User: Which surface of the target does this minibinder cover? The target is a pentapeptide repeat-containing protein from Nostocales, possibly just one domain of it.

Target sequence: MANPEHLAILRKGVKVWGKLRDENPDIRPDLRLANLSVADLNEANLNEANLNEADLSGANLINANLINANLSGANLINANLFGADLSGANLSGANLINAN

Starting binder, 82 residues: DSEGRLKLYLSVTQVSPDRVEVYMQPPPVTPEQAERYYAFVEAVRKAIEDQGFELVERFSEEEPEGDRITPSDRLIFRRRPQ

Structure prediction before any mutation:
Amino acid sequence: MANPEHLAILRKGVKVWGKLRDENPDIRPDLRLANLSVADLNEANLNEANLNEADLSGANLINANLINANLSGANLINANLFGADLSGANLSGANLINAN
Amino acid sequence: DSEGRLKLYLSVTQVSPDRVEVYMQPPPVTPEQAERYYAFVEAVRKAIEDQGFELVERFSEEEPEGDRITPSDRLIFRRRPQ
């Protein structure tokens, strides 16, 4: 289950989220099982985030930083990953069907 | 990417219930970046296999562009028999 404070801040927008990440570089985002379907995460800093089993279907992840993110079991159906950096991400069991 | 990020084109298309096609191509890369790109190709392959598919063909090409290369990879999967 996601940390509700992290999810609430992310839902305020990627600029608010980015400020949190810039001011607290050691935070490990906990977004497990989060419902982020069709979310606008353009350029979001999700470095090292725990997105295990999160629903990211249809999400806009254009240019997102997902370096070392845990995306195991995540739903990425129809997600837009153009320009995203997934280096080191855990994709075990993730569903990438029709991701672009 | 000048900041060490590897940005790439990725397309994962289920063309029929039993067939998935993946296309991947980065911008022109150095040899070190190519290693990271191929590691990412492997991670995508395993994610598709975890969805019940198996790789049946892979087409890999590299186009030289000065001291860099532009890889492209096309992977064809079929649904694993029960």
């Amino acid at each position: 289950m996601a940390n509700p404070e992290h999810l609430a801040i992310l839902r305020k927008g990627v600029k608010v989220w980015g400020k949190l990440r810039d001011e607290n570089p050691d935070i490990r985002p906990d977004l497990r099982l989060a419902n982020l379907s069709v979310a606008d995460l353009n350029e979001a800093n999700l470095n090292e985030a725990n997105l295990n089993e999160a629903d990211l279907s249809g999400a806009n992840l254009i240019n997102a930083n997902l370096i070392n993110a845990n995306l195991s079991g995540a739903n990425l159906i129809n997600a837009n990953l153009f320009g995203a950096d997934l280096s080191g991400a855990n994709l075990s069991g993730a569903n990438l069907i029709n991701a672009n | 990417d000048s900041e060490g990020r590897l940005k790439l084109y990725l397309s994962v298309t289920q063309v029929s219930p039993d067939r998935v096609e993946v296309y991947m191509q980065p911008p022109p890369v150095t040899p070190e970046q190519a290693e990271r790109y191929y590691a990412f190709v492997e991670a995508v392959r395993k994610a598709i296999e975890d969805q019940g598919f198996e790789l049946v063909e892979r087409f890999s090409e590299e186009e030289p562009e000065g001291d860099r290369i532009t890889p492209s990879d096309r992977l064809i999967f079929r649904r694993r028999p029960q």

Expert: It covers target loops comprising Asn63, Ala64, Asn65, Ile67 and most of the stretch from Leu81 to Asn100. These offer greasy side chains, such as Phe82, Leu86, Leu91, Leu96 and Ile97, alongside acidic Asp85 and backbone groups available for hydrogen bonding. The binder meets them with a loop near its N-terminus, its first two strands and its first helix. All structures and binding effects here come from computation, with nothing measured in the lab.

User: Taking the starting binder as the current lead, what does Leu8Gln + Ile48Met + Gln51Ser do?

Expert: This mutant is predicted to diminish binding. In the lead, Leu8 and Ile48 only graze the target's Gly83 and Leu96, respectively, while Gln51 hydrogen-bonds to its Asn95 and the backbone of Gly93 and Ala94. Serine may be too short for those bonds, but the mutant has no reliable pose, and the three effects cannot be separated.

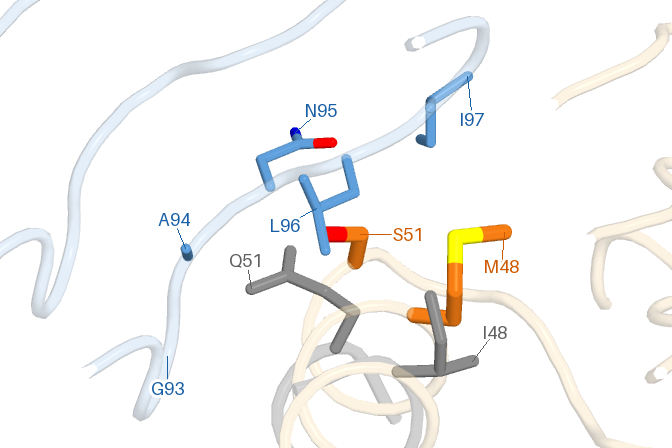
Binder mutations Gln51Ser and Ile48Met near target residues Gly93 to Ile97, with old side chains in gray, new ones in orange and the target's residues in blue. Here and below, any dashes link polar atoms that lie close in one sampled model; the discussion ignores those that don't recur across predictions.

User: What about Ser11Tyr + Gln51Pro?

Expert: The pair is predicted to diminish binding. Ser11 lightly touches the target's Ala99 and Asn100, where tyrosine would need much more room. Proline removes the hydrogen-bonding side chain of Gln51 and may distort the binder's helix. Either could matter, as the new placement is uncertain.

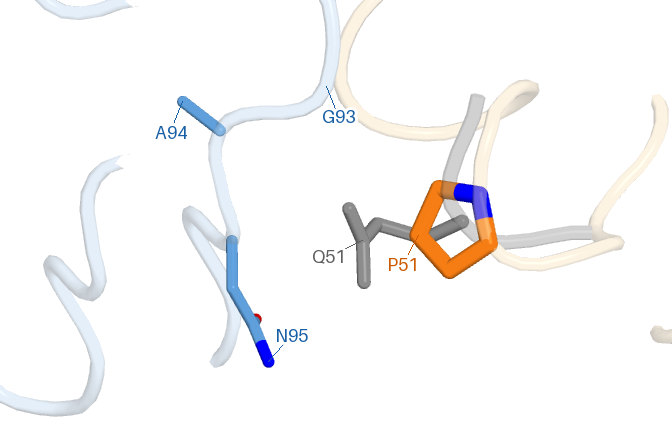
Gln51Pro beside the target's Gly93, Ala94 and Asn95.

User: And Arg5Leu + Leu6Tyr + Val12Thr?

Expert: Diminished binding is predicted, with no dependable pose. Arg5 forms a salt bridge with the target's Asp85 and hydrogen-bonds to the backbone of Asn63 and Ala64, which leucine's side chain cannot do. Leu6 bonds to Asp85 through its own backbone. Val12 packs against the target's Leu96 and Ile97, a greasy spot that may suit threonine's hydroxyl poorly.

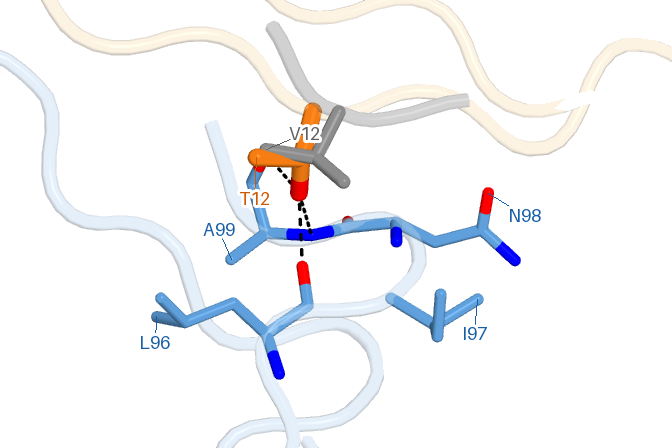
Val12Thr with target residues Leu96, Ile97, Asn98 and Ala99.

User: How does Lys7Asn + Arg36Tyr fare?

Expert: It is predicted to diminish binding. Lys7 rests against the target's Gly83, and Arg36 brushes its Ser87. Both mutations remove a long, flexible, positive side chain, but these modest contacts do not explain the result, and the new ones are unresolved.

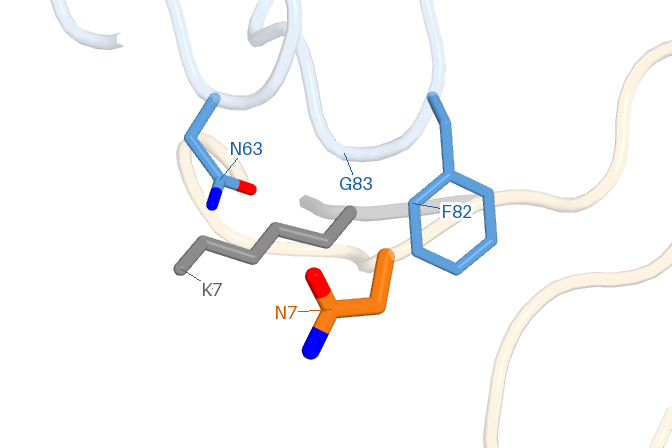
Lys7Asn near the target's Asn63, Phe82 and Gly83.

User: Suppose the loop gets Leu6Phe + Lys7Gln.

Expert: That mutant is expected to diminish binding. Phenylalanine could in principle keep the backbone bond from Leu6 to the target's Asp85, and glutamine could lie against Gly83 as Lys7 does. Without a trustworthy pose, the cause stays open.

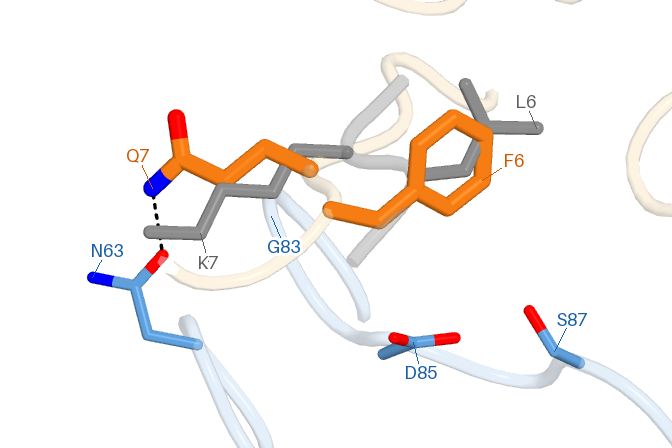
Lys7Gln and Leu6Phe near target residues Asn63, Gly83, Asp85 and Ser87.

User: What happens with Arg5Phe + Leu6Asn + Gln51Glu?

Expert: Together they are predicted to diminish binding, and the binder's position becomes uncertain. Phenylalanine cannot replace the salt bridge to the target's Asp85, which also bonds to the Leu6 backbone. Glutamate matches Gln51 in size but has no amide to donate hydrogen bonds to the target's backbone. Those losses are plausible contributors, though neither is isolated.

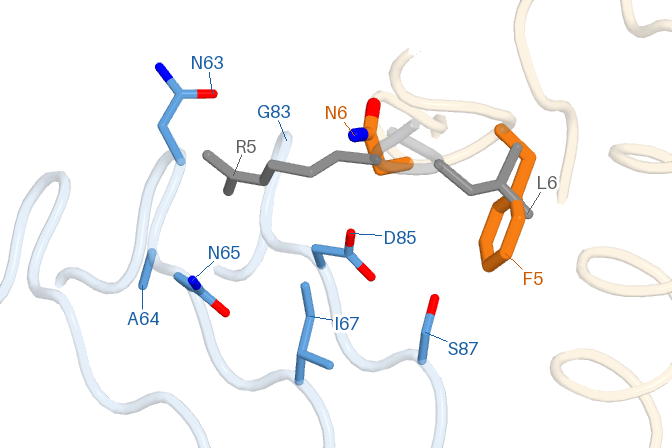
Arg5Phe and Leu6Asn, laid onto the earlier design's pose, near the target's Asn63, Asn65, Ile67 and Asp85.

User: What does Arg36Phe do alone?

Expert: It is predicted to diminish binding. Arg36 makes only glancing contact with the target's Ser87, yet the mutant cannot be placed with confidence. A rigid ring may suit this polar spot less well, although so faint a contact explains little.

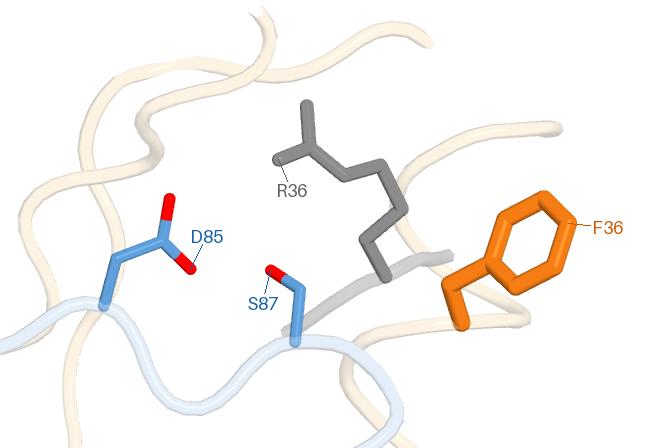
Arg36Phe near the target's Asp85 and Ser87.

User: How about Leu6Tyr + Gln51Asn?

Expert: The prediction is diminished binding, without a settled pose. Asparagine keeps the amide of Gln51 but is one carbon shorter, so it may fall short of the target's Gly93, Ala94 and Asn95. The bulkier tyrosine might also disturb the binder's loop beside the target's Asp85.

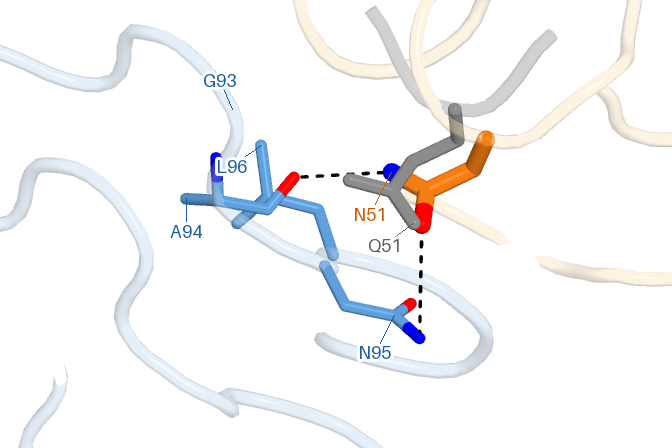
Gln51Asn with target residues Gly93 to Leu96.

User: And Arg5Trp + Ser11Val + Gln51Gly?

Expert: These are predicted to diminish binding. Tryptophan gives up the charge facing the target's Asp85, valine adds a branched side chain near its Ala99 and Asn100, and glycine leaves nothing to reach its Asn95. No reliable pose shows which change matters most.

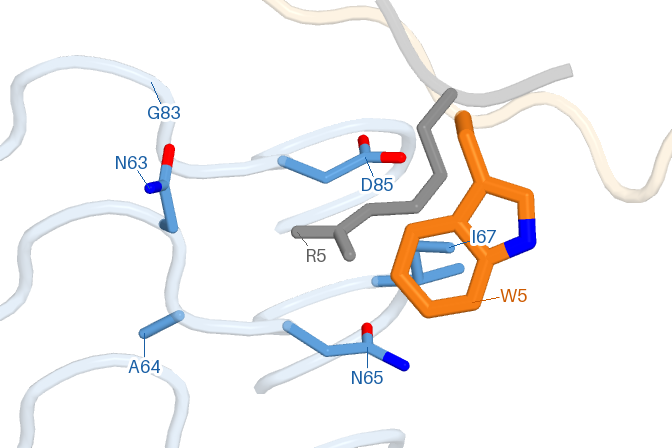
Arg5Trp near the target's Asn63, Asn65, Ile67 and Asp85.

User: What comes of Val12Arg + Phe40Leu + Ala47Gly?

Expert: Binding is predicted to diminish, and the new contacts are uncertain. Arginine brings a charge to the spot where Val12 meets the target's Leu96 and Ile97, which is probably unfavorable. Phe40 lies against the target's Leu86 and Leu91, and Ala47 skims its Leu91, Ala94 and Leu96. Glycine could loosen the binder's helix, but no mutation here can be judged separately.

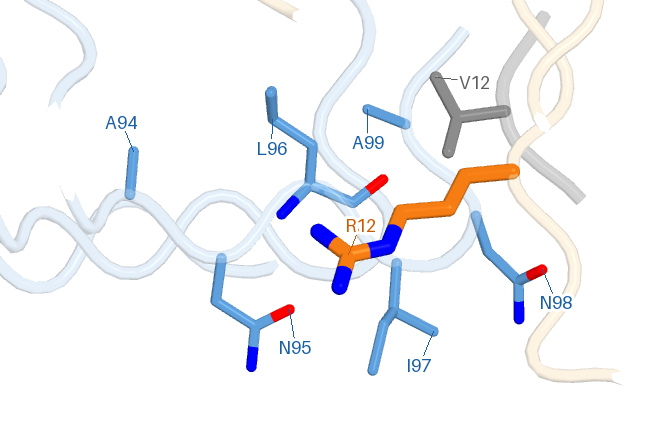
Val12Arg beside target residues Ala94 to Ala99.

User: What about Arg5Gln by itself?

Expert: This mutation is predicted to diminish binding, leaving no convincing pose. Glutamine can hydrogen-bond, but it is neutral and shorter than arginine. That suggests charge, reach or both matter where Arg5 spans the target's Asp85 and the backbone of Asn63 and Ala64.

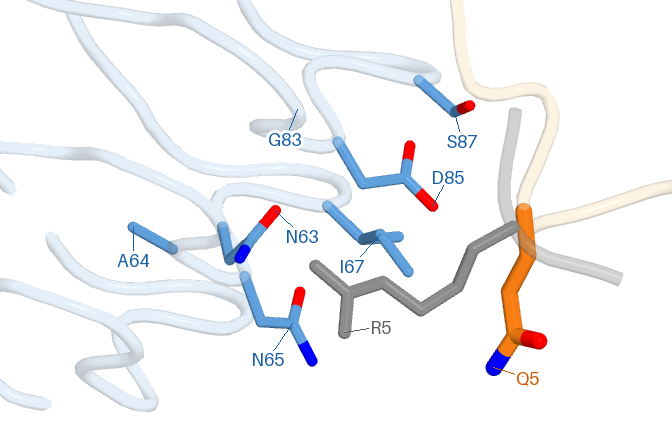
Arg5Gln with the target's Asn63, Ala64, Asn65 and Asp85.

User: How does Ser11Thr + Arg36Gln turn out?

Expert: The combination is predicted to diminish binding. Ser11 only skirts the target's Ala99 and Asn100, as Arg36 does its Ser87, and both replacements remain polar. The mutant's placement is doubtful, and the old contacts offer no clear reason.

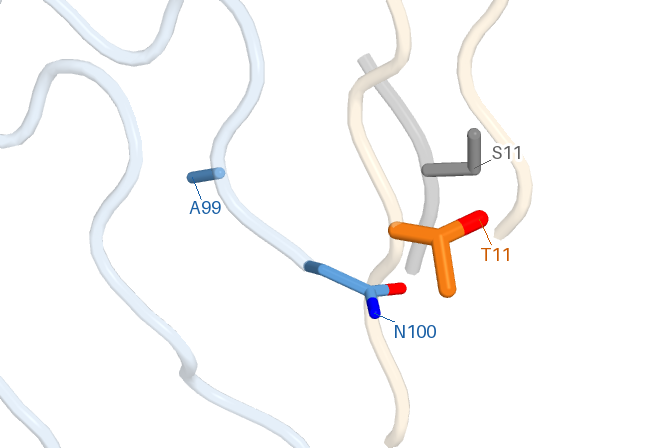
Ser11Thr near the target's Ala99 and Asn100.

User: What does Leu8Thr + Gln25Leu do?

Expert: It is predicted to boost binding greatly, and it becomes the current lead. Where Leu8 grazed the target's Gly83, Thr8 lightly touches Leu81, Gly83 and Ala84. Binder position 25, on the second strand, makes no lasting target contact before or after. Elsewhere, Arg36 gains a hydrogen bond to the target's Ser87. These changes hardly explain so large a gain. The binder's own shape may be involved, and neither mutation can take sole credit.

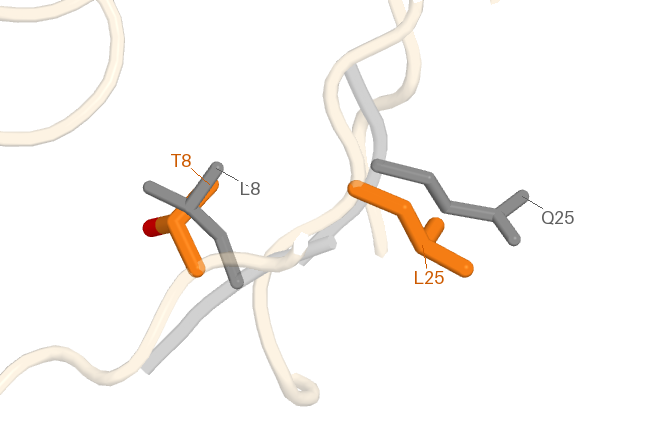
Leu8Thr and Gln25Leu, with no target residue close enough to be drawn.

User: On that lead, what is the effect of Phe40Val?

Expert: Phe40Val is predicted to boost binding, so it joins the current lead. Valine packs against the target's Leu86, as phenylalanine did. Arg36 loses its bond to the target's Ser87, while the backbone of Thr8 gains hydrogen bonds to the backbone of Gly83 and Ala84. Perhaps the smaller side chain keeps the greasy contact while letting the binder's loop settle closer.

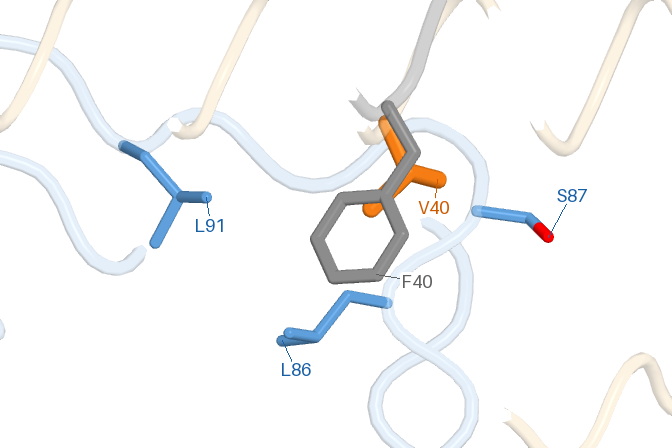
Phe40Val with the target's Leu86, Ser87 and Leu91.

User: What about Glu63Arg in the binder's third strand?

Expert: Predicted binding is essentially unchanged, so the lead stays. Neither side chain keeps contact with the target, which probably explains why reversing the charge matters so little.

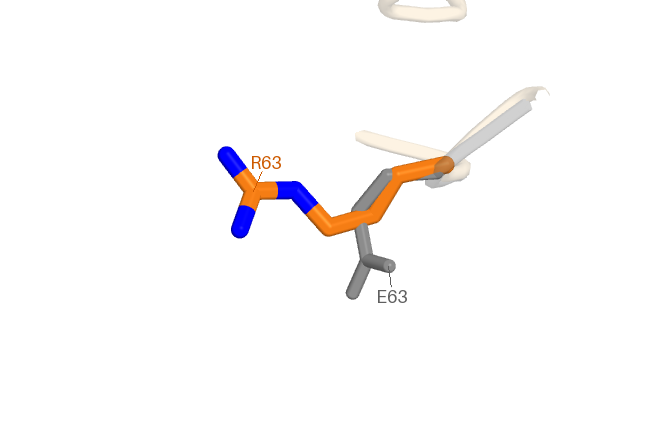
Binder mutation Glu63Arg, with no target residue near enough to show.

User: And Tyr23Phe?

Expert: It is predicted to leave binding about the same and is not kept. Removing the hydroxyl alters a second-strand position that has no stable target contact either way. The binder's Tyr9 picks up packing against the target's Gly83, with no evident benefit.

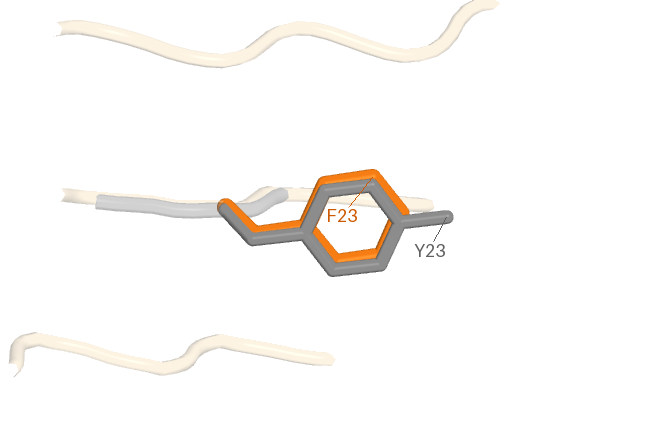
Tyr23Phe, with no target residue within drawing range.

User: What happens with Thr8Leu + Tyr23Phe + Met24Leu?

Expert: This mutant is predicted to boost binding and takes over as the current lead. The restored Leu8 keeps the backbone bonds that Thr8 made to the target's Gly83 and Ala84, so they do not require threonine. Binder positions 23 and 24 have no sustained target contact before or after. Since Tyr23Phe alone was neutral, the gain probably involves the other mutations or the combination, but the contacts do not explain it.

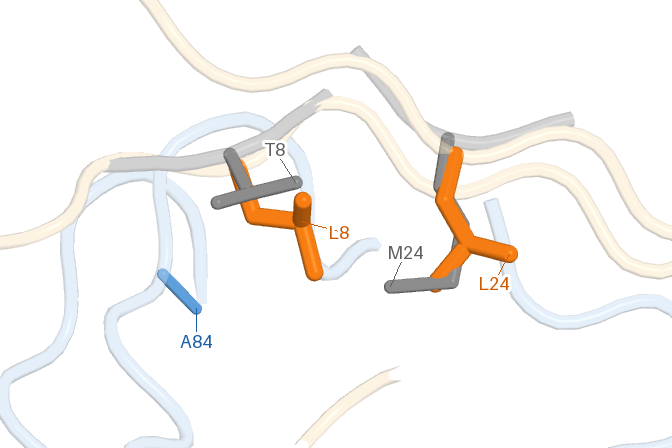
Thr8Leu and Met24Leu, shown with the target's Ala84.

User: How does Arg5Lys fare on this lead?

Expert: Diminished binding is predicted, and the lead keeps arginine. In this design Arg5 packs against the target's Asn65 and Asp85, without its initial salt bridge, whereas lysine only brushes them. Charge alone seems insufficient, and arginine's broad, flat tip may fit better.

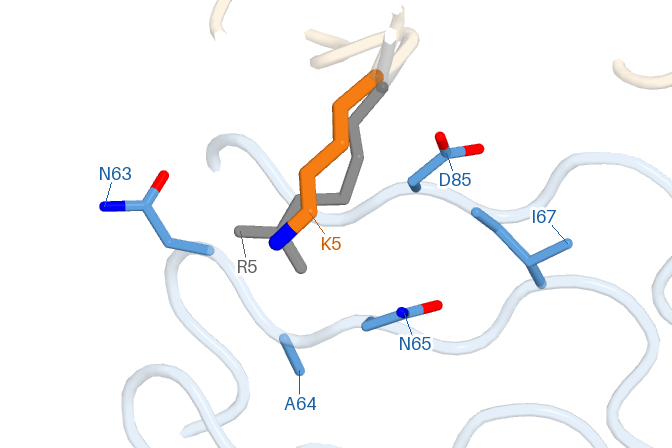
Arg5Lys near the target's Asn63, Asn65, Ile67 and Asp85.

User: And Arg5Asn?

Expert: It is predicted to diminish binding and is not adopted. The packing of Arg5 on the target's Asn65 and Asp85 gives way to faint contact with Ile67 and Asp85. Asparagine is probably too short to fill the same space.

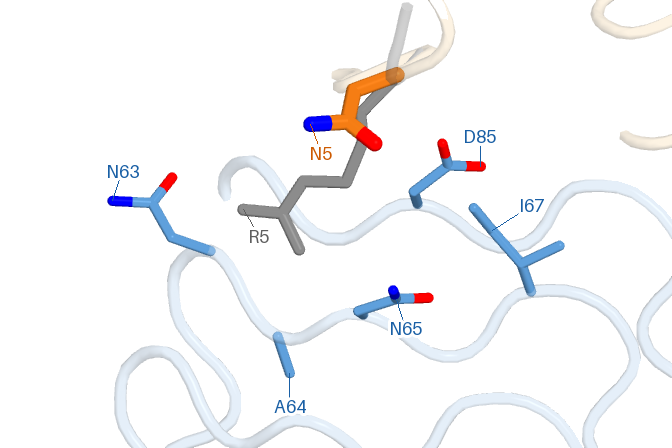
Arg5Asn near the target's Asn63, Asn65, Ile67 and Asp85.

User: Which design is best overall?

Expert: The best carries Tyr23Phe + Met24Leu + Gln25Leu + Phe40Val relative to the start, with position 8 back to leucine. It is predicted to boost binding greatly over the starting design, and its interface is modelled with confidence.

Final sequence: DSEGRLKLYLSVTQVSPDRVEVFLLPPPVTPEQAERYYAVVEAVRKAIEDQGFELVERFSEEEPEGDRITPSDRLIFRRRPQ

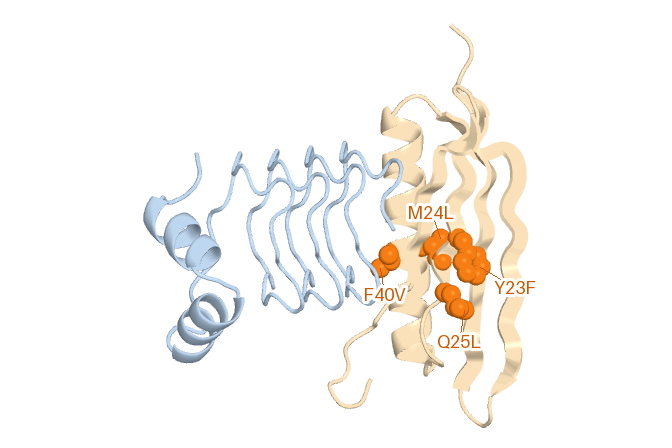
The whole final complex, with the target in pale blue, the binder in pale orange and side chains that differ from the start as orange spheres.

User: So what does this target want from a binder?

Expert: The predictions favor arginine at binder position 5, against the target's Asn65 and Asp85. They also favor a loop whose backbone bonds to the target, from position 6 to Asp85 and from position 8 to Gly83 and Ala84. Beside it, the binder's Lys7 and Tyr9 cover the target's Gly83 and Phe82.

The greasy surface is matched mostly by compact hydrophobic side chains. Binder Val12 meets Leu96 and Ile97, Val20 meets Ile97, Val40 meets Leu86, Ala43 and Ala47 meet Leu91, and Val44 meets Leu96. Of these, only valine at 40 is supported by a single mutation.

Polar contacts border that patch. The binder's Val12 backbone pairs with the target's Asn98 and Ala99, while Gln14 bonds to Asn98, Asp50 to Gly93, and Gln51 to Ala94 and Asn95. Hydrophobic residues at binder positions 23 to 25 accompany the predicted gains without steadily touching the target.

The predictions argue against replacing Arg5, even with lysine, and against phenylalanine at 36, where arginine rests on the target's Ser87. Changes at binder positions 6, 7, 11, 12 and 51 also look unfavorable, though that evidence comes only from combined mutations with uncertain poses.